Shaping a minibinder against a bacterial DUF1330 protein

A proline on a helix of this bacterial DUF1330 domain-containing protein offers its nonpolar ring to a binder, with charged residues on the strands nearby.

The target sequence is: MAGYFIANVDVTDPVGFQEYAKGAPATVAAYGGAYLARGGAIEVLEGDWAPTRLTIIQFESVARAKAWFDSPEYQPFKEIRKRTTTARLLVIEGV

The starting minibinder, 63 residues long, is: QEKPYSEMTPEEKFDFISAGIESGEFEADVYISALMYALRGRGDEELIRRARELAARLRARRQ

All structures and binding effects here are computed estimates that only experiments could confirm.

At the start, binder Tyr5, Val30, Tyr31 and Ala34 surround that proline, target Pro14. Binder Glu27, Asp29 and Arg40 form salt bridges with target Arg38, Arg53 and Asp10, respectively. Each design makes replacements in the baseline, the best binder so far.

The first design changes serine 33 to aspartate, alanine 34 to leucine and arginine 40 to serine. Predicted affinity falls sharply. In the baseline, Ser33 hydrogen-bonds to target Arg53, Ala34 sits against target Val11 and Pro14, and Arg40 pairs with target Asp10. The variant cannot be placed reliably, so no single replacement can be blamed.

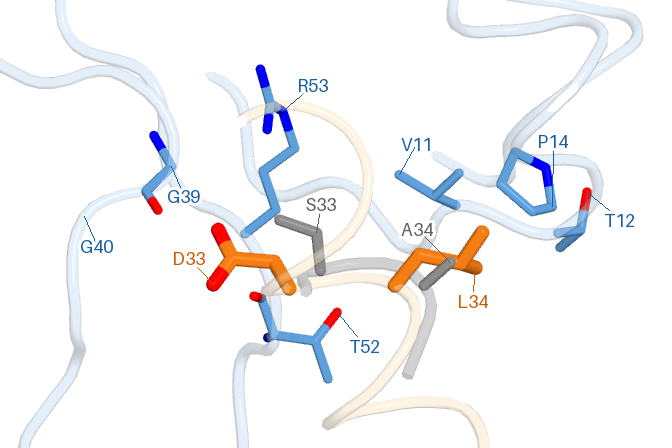
Serine 33 to aspartate and alanine 34 to leucine, overlaid on the earlier pose, with old side chains gray, new ones orange and target residues, including Val11, Pro14 and Arg53, blue. In every panel, a dashed line is a polar contact in that particular model; the text counts only contacts that most of the models share.

Changing serine 33 to aspartate and leucine 54 to tyrosine gives a far poorer predicted binder, with no dependable binding mode. Leu54, on the binder's third helix, has no lasting target contact. Aspartate might seem a natural partner for target Arg53, but burying a charge where a small hydroxyl fits may cost more than it returns.

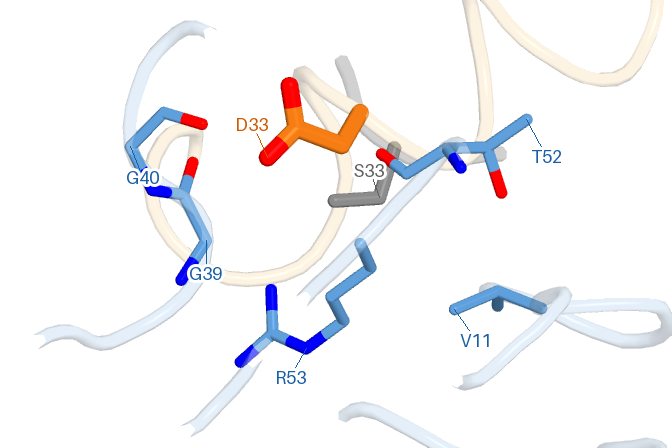
Serine 33 to aspartate, overlaid on the earlier pose near target Val11, Thr52 and Arg53.

Next come phenylalanine 26 to threonine and alanine 34 to tryptophan, which the calculation disfavors. The binder's loop residue Phe26 originally touches target Gln18, while Ala34 fits a single methyl group against target Val11 and Pro14. An indole may crowd that spot, although the new arrangement is uncertain.

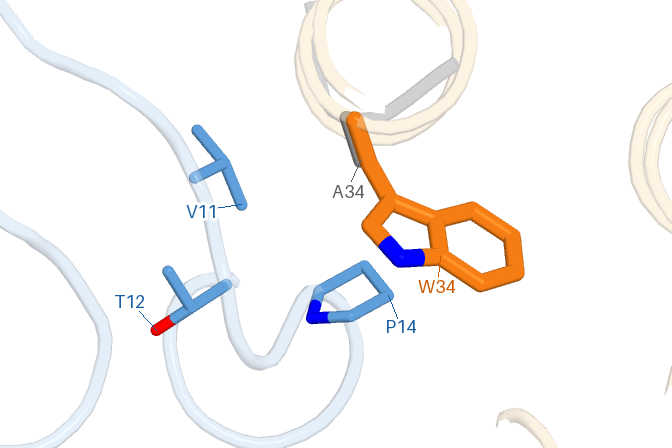
Alanine 34 to tryptophan, beside target Val11, Thr12 and Pro14.

Together, phenylalanine 16 to isoleucine, valine 30 to alanine and alanine 34 to leucine are predicted to weaken binding greatly. The original side chains cover a nonpolar patch of target Val11, Pro14, Val15 and Phe17. No trustworthy complex emerges, but since every replacement is also nonpolar, shape probably matters here.

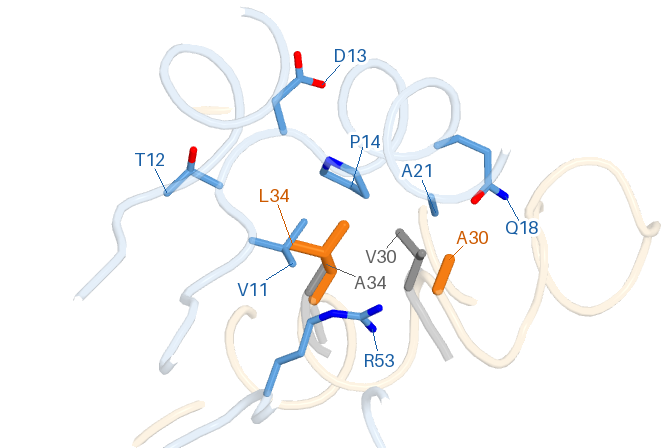
Valine 30 to alanine and alanine 34 to leucine, overlaid on the earlier pose near target Val11, Pro14 and Gln18.

With glutamate 27 to proline, valine 30 to isoleucine and tyrosine 31 to phenylalanine, predicted affinity increases. Position 27 trades its salt bridge to target Arg38 for contact with target Gln18, which binder Phe26 releases. On the second helix, Ile30 keeps target Pro14 and Phe17 and adds Gln18 and Ala21, while Phe31 extends from target Pro14 to Val15 and Gln18. Broader nonpolar coverage plausibly outweighs the lost charge pair. All three replacements enter the baseline.

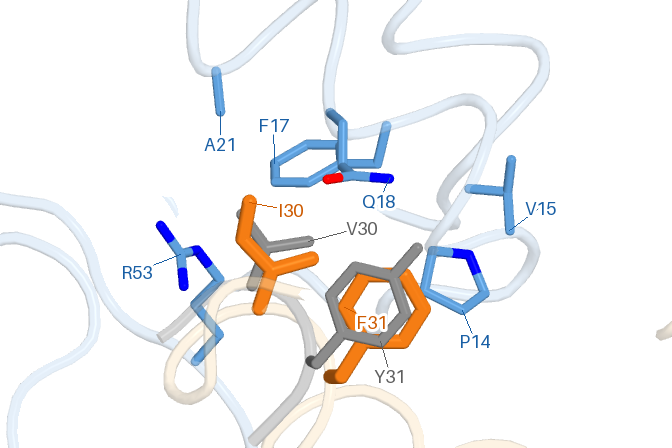
Valine 30 to isoleucine and tyrosine 31 to phenylalanine, with target Pro14, Val15, Phe17, Gln18 and Ala21.

Changing methionine 36 to phenylalanine, arginine 59 to phenylalanine and arginine 62 to alanine leaves predicted affinity about level. Position 36 only grazes target Thr52 either way, position 59 loses its contact with target Ala41, and position 62 stays unengaged. These look like peripheral changes, and none is kept.

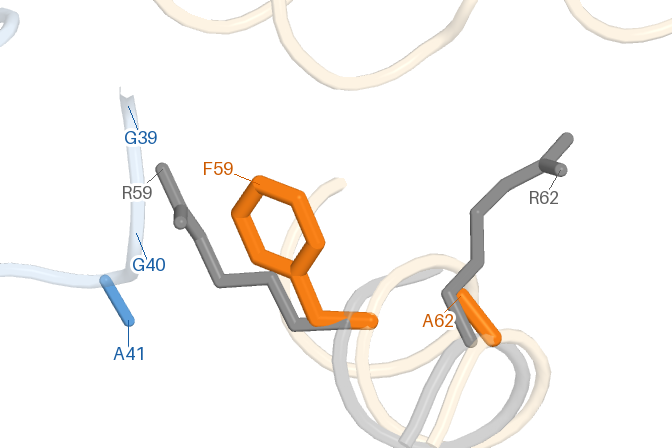
Arginine 59 to phenylalanine and arginine 62 to alanine, with target Gly39, Gly40 and Ala41.

A design with tyrosine 37 to valine and arginine 42 to glutamate is a comparable predicted binder. The smaller Val37 retains target Asp10 but gives up Thr12 and Thr52, and binder position 42 remains outside the interface. New contacts from binder Tyr5 to target Thr12 and Asp13 may compensate. The baseline stands.

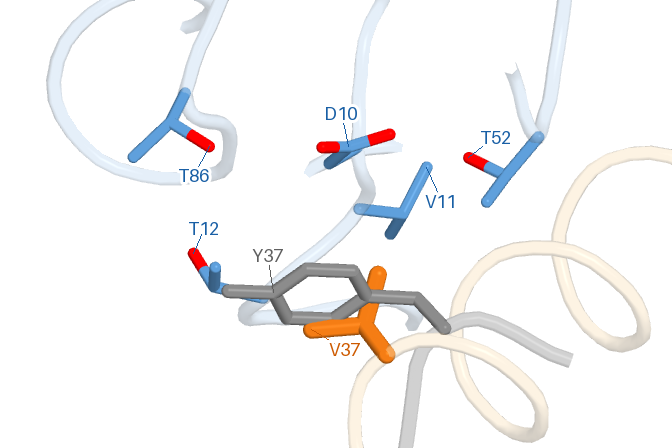
Tyrosine 37 to valine, near target Asp10, Thr12 and Thr52.

After isoleucine 30 to valine and methionine 36 to leucine, predicted affinity decreases. One carbon shorter, Val30 still meets target Pro14 and Phe17 but no longer reaches Gln18 or Ala21. Leu36 settles against target Thr52, apparently without making up the difference.

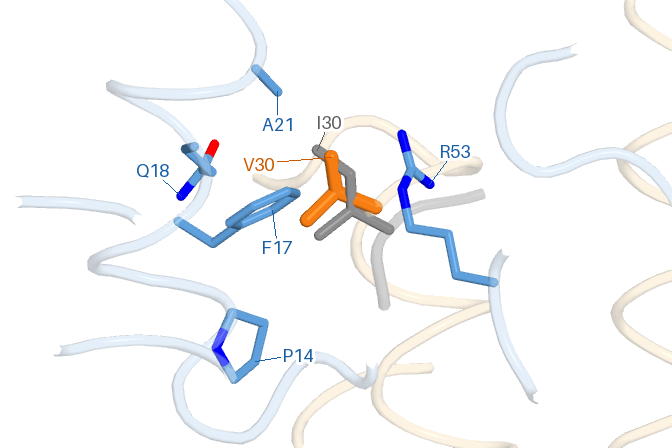
Isoleucine 30 to valine, facing target Pro14, Phe17, Gln18 and Ala21.

The pairing of tyrosine 5 to glutamine and phenylalanine 16 to isoleucine is strongly disfavored by the calculation. The aromatic rings, from the binder's opening loop and first helix, rest on target Pro14 and Val15, respectively. Neither successor holds that contact. Binder Ser33 gains hydrogen bonds to the target backbone, but these seem a poor exchange for the nonpolar cover.

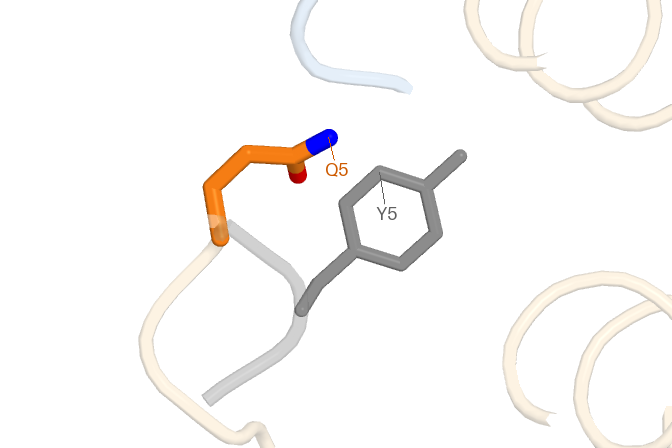
Tyrosine 5 to glutamine, with the old binder overlaid on the new pose and no target residue near enough to draw.

Combining isoleucine 30 to valine with tyrosine 37 to tryptophan yields a poorer predicted binder. Val30 picks up target Val11 but again loses Gln18 and Ala21. Trp37 keeps target Asp10 and Thr12 and exchanges Thr52 for Thr86. The recurring loss points toward position 30, though neither design isolates it.

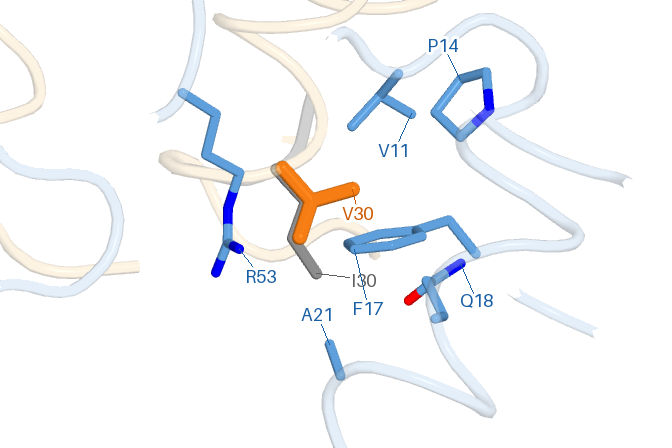
Isoleucine 30 to valine, among target Val11, Pro14, Phe17, Gln18 and Ala21.

The next design takes glutamate 25 to aspartate, phenylalanine 31 to serine and alanine 34 to arginine, and predicted affinity falls steeply. Binder Glu25 only brushes target Gln18, whereas Phe31 and Ala34 flank target Pro14. A long, charged arginine probably suits that nonpolar spot badly, but the variant's placement is too uncertain to tell.

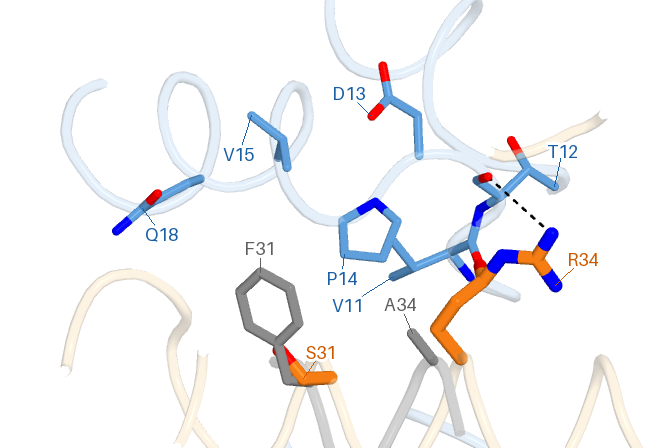
Alanine 34 to arginine and phenylalanine 31 to serine, with target Val11, Pro14, Val15 and Gln18.

With phenylalanine 31 to glycine and arginine 40 to glutamate, predicted affinity is essentially unchanged. Gly31 abandons target Pro14, Val15 and Gln18, and Glu40 loses both the salt bridge to target Asp10 and a hydrogen bond to the backbone of target Ala50. Binder Phe26 moves onto target Pro14 and Val15, perhaps standing in for the missing ring. Neither replacement is kept.

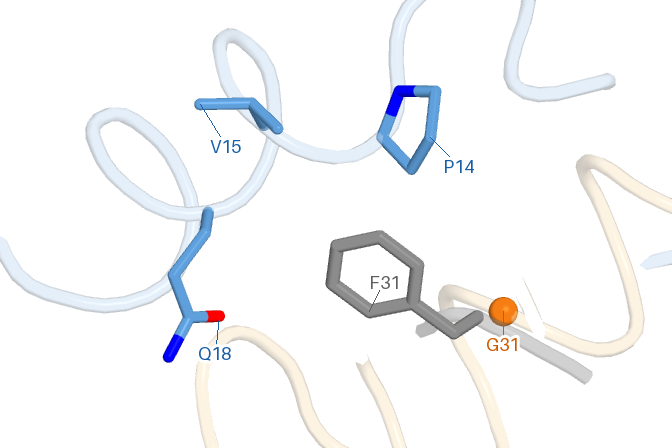
Phenylalanine 31 to glycine, beside target Pro14, Val15 and Gln18.

Changing phenylalanine 31 to lysine and tyrosine 37 to histidine is predicted to weaken binding substantially. Lysine puts a charge where a ring covers target Pro14 and Val15, and histidine shrinks the ring lying along target Asp10, Thr12 and Thr52. The charge is the likelier problem, though there is no reliable complex to inspect.

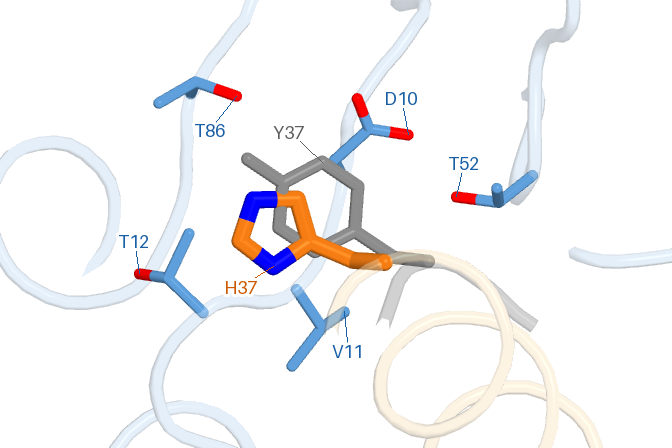
Tyrosine 37 to histidine, near target Asp10, Thr12 and Thr52.

A design joining tyrosine 37 to valine and arginine 59 to phenylalanine is favored by the calculation. Val37 again keeps only target Asp10. This time Phe59 lies against target Gly40 as well as Ala41, where a flat ring may suit the exposed loop backbone. Binder Ser33 leaves target Arg53 and hydrogen-bonds to the backbone of target Val11, while binder Asp29 gains target Gly39. Each replacement appeared earlier in a neutral design, so the benefit seems to depend on context. Both join the baseline.

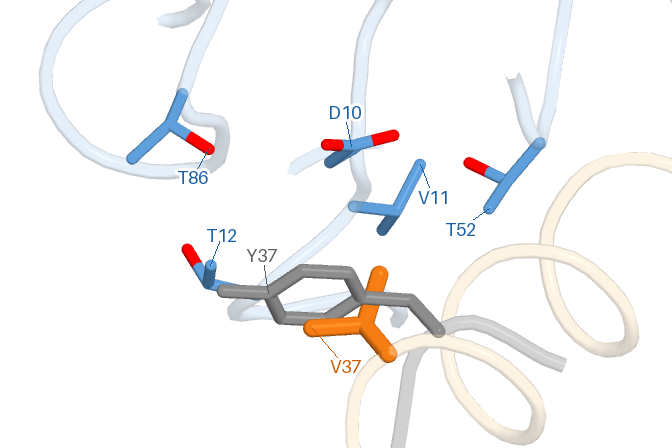
Tyrosine 37 to valine, with target Asp10, Val11, Thr12 and Thr52.

With serine 23 to alanine and leucine 58 to alanine, predicted affinity rises sharply. Neither position, on the binder's first and third helices, engages the target before or after, and binder Phe59 even loses target Gly40. The contacts do not explain the gain, though alanine's preference for helices might help the binder hold its shape. Both replacements are carried forward.

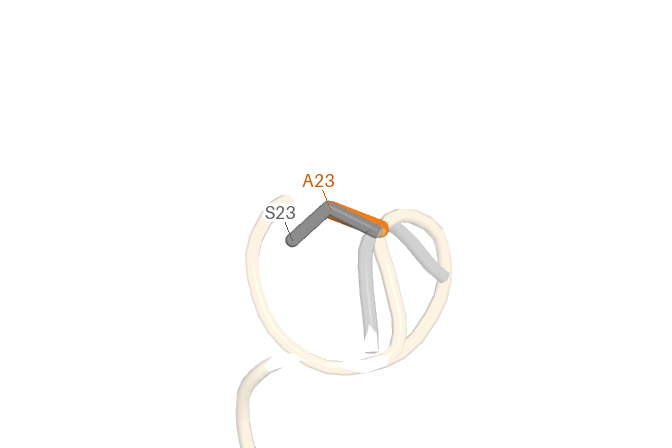
Serine 23 to alanine, with no target residue near enough to draw.

Changing tyrosine 5 to alanine and phenylalanine 31 to methionine produces a much poorer predicted binder. This removes two rings from target Pro14 at once. A methyl group and a flexible chain may be unable to enclose the proline, although the new contacts cannot be modelled with confidence.

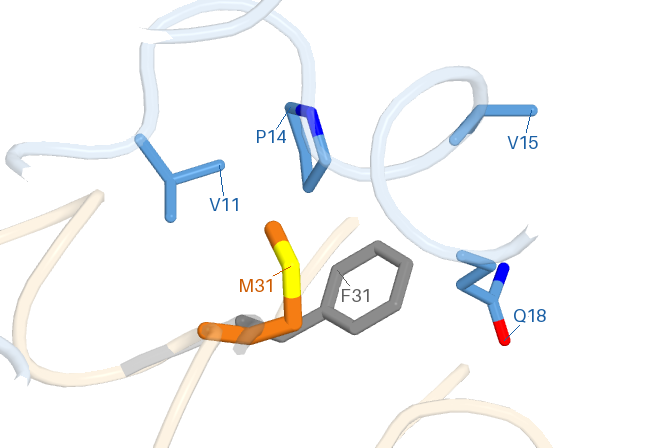
Phenylalanine 31 to methionine, overlaid on the earlier pose near target Pro14, Val15 and Gln18.

After tyrosine 5 to valine and isoleucine 30 to valine, predicted affinity decreases greatly. Val5 fails to hold target Pro14, and Val30 keeps target Pro14 and Phe17 but loses Gln18. The drop exceeds those of the earlier returns to Val30, suggesting an added cost for losing the binder's tyrosine.

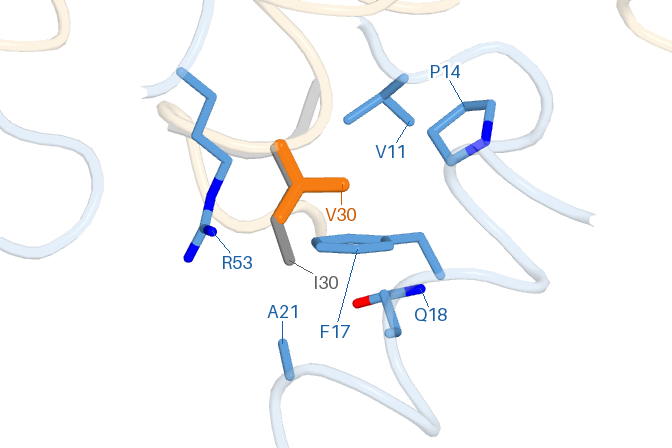
Isoleucine 30 to valine, opposite target Pro14, Phe17 and Gln18.

The combination of isoleucine 30 to threonine, serine 33 to aspartate and alanine 34 to proline is heavily disfavored by the calculation. In the baseline, Ile30 and Ala34 touch target Pro14, and Ser33 hydrogen-bonds to target Thr52 and the Val11 backbone. The variant has no well-defined placement; added polarity and a helix-disrupting proline could both contribute.

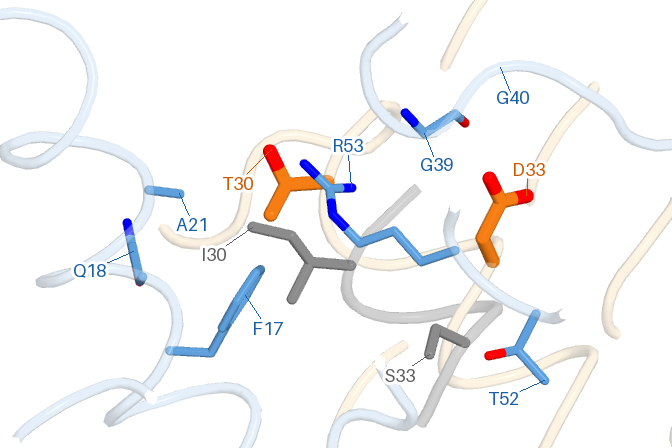
Isoleucine 30 to threonine and serine 33 to aspartate, with target Phe17, Gln18, Thr52 and Arg53.

Changing proline 27 to glycine and isoleucine 30 to threonine is predicted to weaken binding. Both positions lose target Gln18, although Thr30 touches target Val11, Pro14 and Phe17. Binder Phe31 also slips off target Val15. A looser loop and a smaller, more polar side chain probably fit the target helix less well.

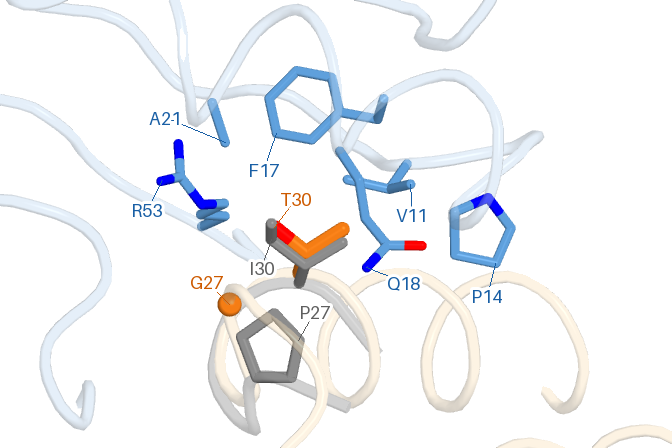
Isoleucine 30 to threonine and proline 27 to glycine, near target Pro14, Phe17 and Gln18.

The best design overall carries Ala23, Pro27, Ile30, Phe31, Val37, Ala58 and Phe59. It is a far better predicted binder than the start, with a confidently modelled interface.

Its sequence is: QEKPYSEMTPEEKFDFISAGIEAGEFPADIFISALMVALRGRGDEELIRRARELAARAFARRQ

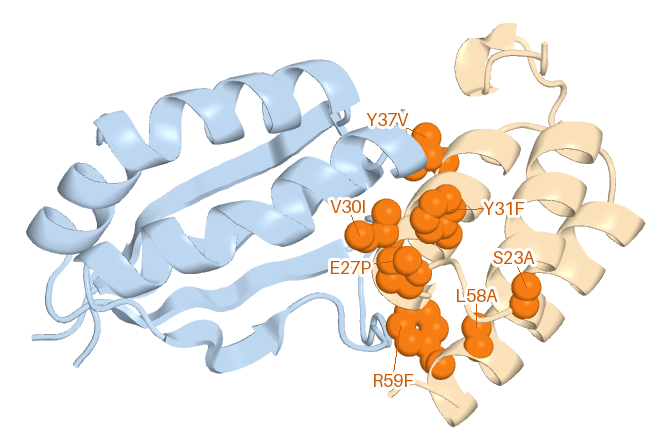
The whole final complex, with the target pale blue, the binder pale orange and side chains that differ from the start as orange spheres.

The predictions favor close nonpolar coverage of the target helix from Pro14 to Gln18. On the binder, that means aromatic rings at positions 5 and 16, proline at 27, isoleucine at 30 and a small alanine at 34. Phenylalanine suits position 31, though its loss is tolerated in one design where binder Phe26 steps in.

Around this core, the favored binder uses Ser33 to hydrogen-bond to target Val11 and Thr52, Asp29 to pair with target Arg53, and Val37 together with Phe59 to touch target Asp10 and Ala41. Binder Arg40 keeps its salt bridge but may be dispensable, and alanines at 23 and 58 are favored as a pair without touching the target. Since replacements always come in groups, the cautions are inferences: avoid aspartate at 33, bulk or proline at 34, lysine at 31, shorter side chains at 30, and stripping aromatic cover from target Pro14 and Val15.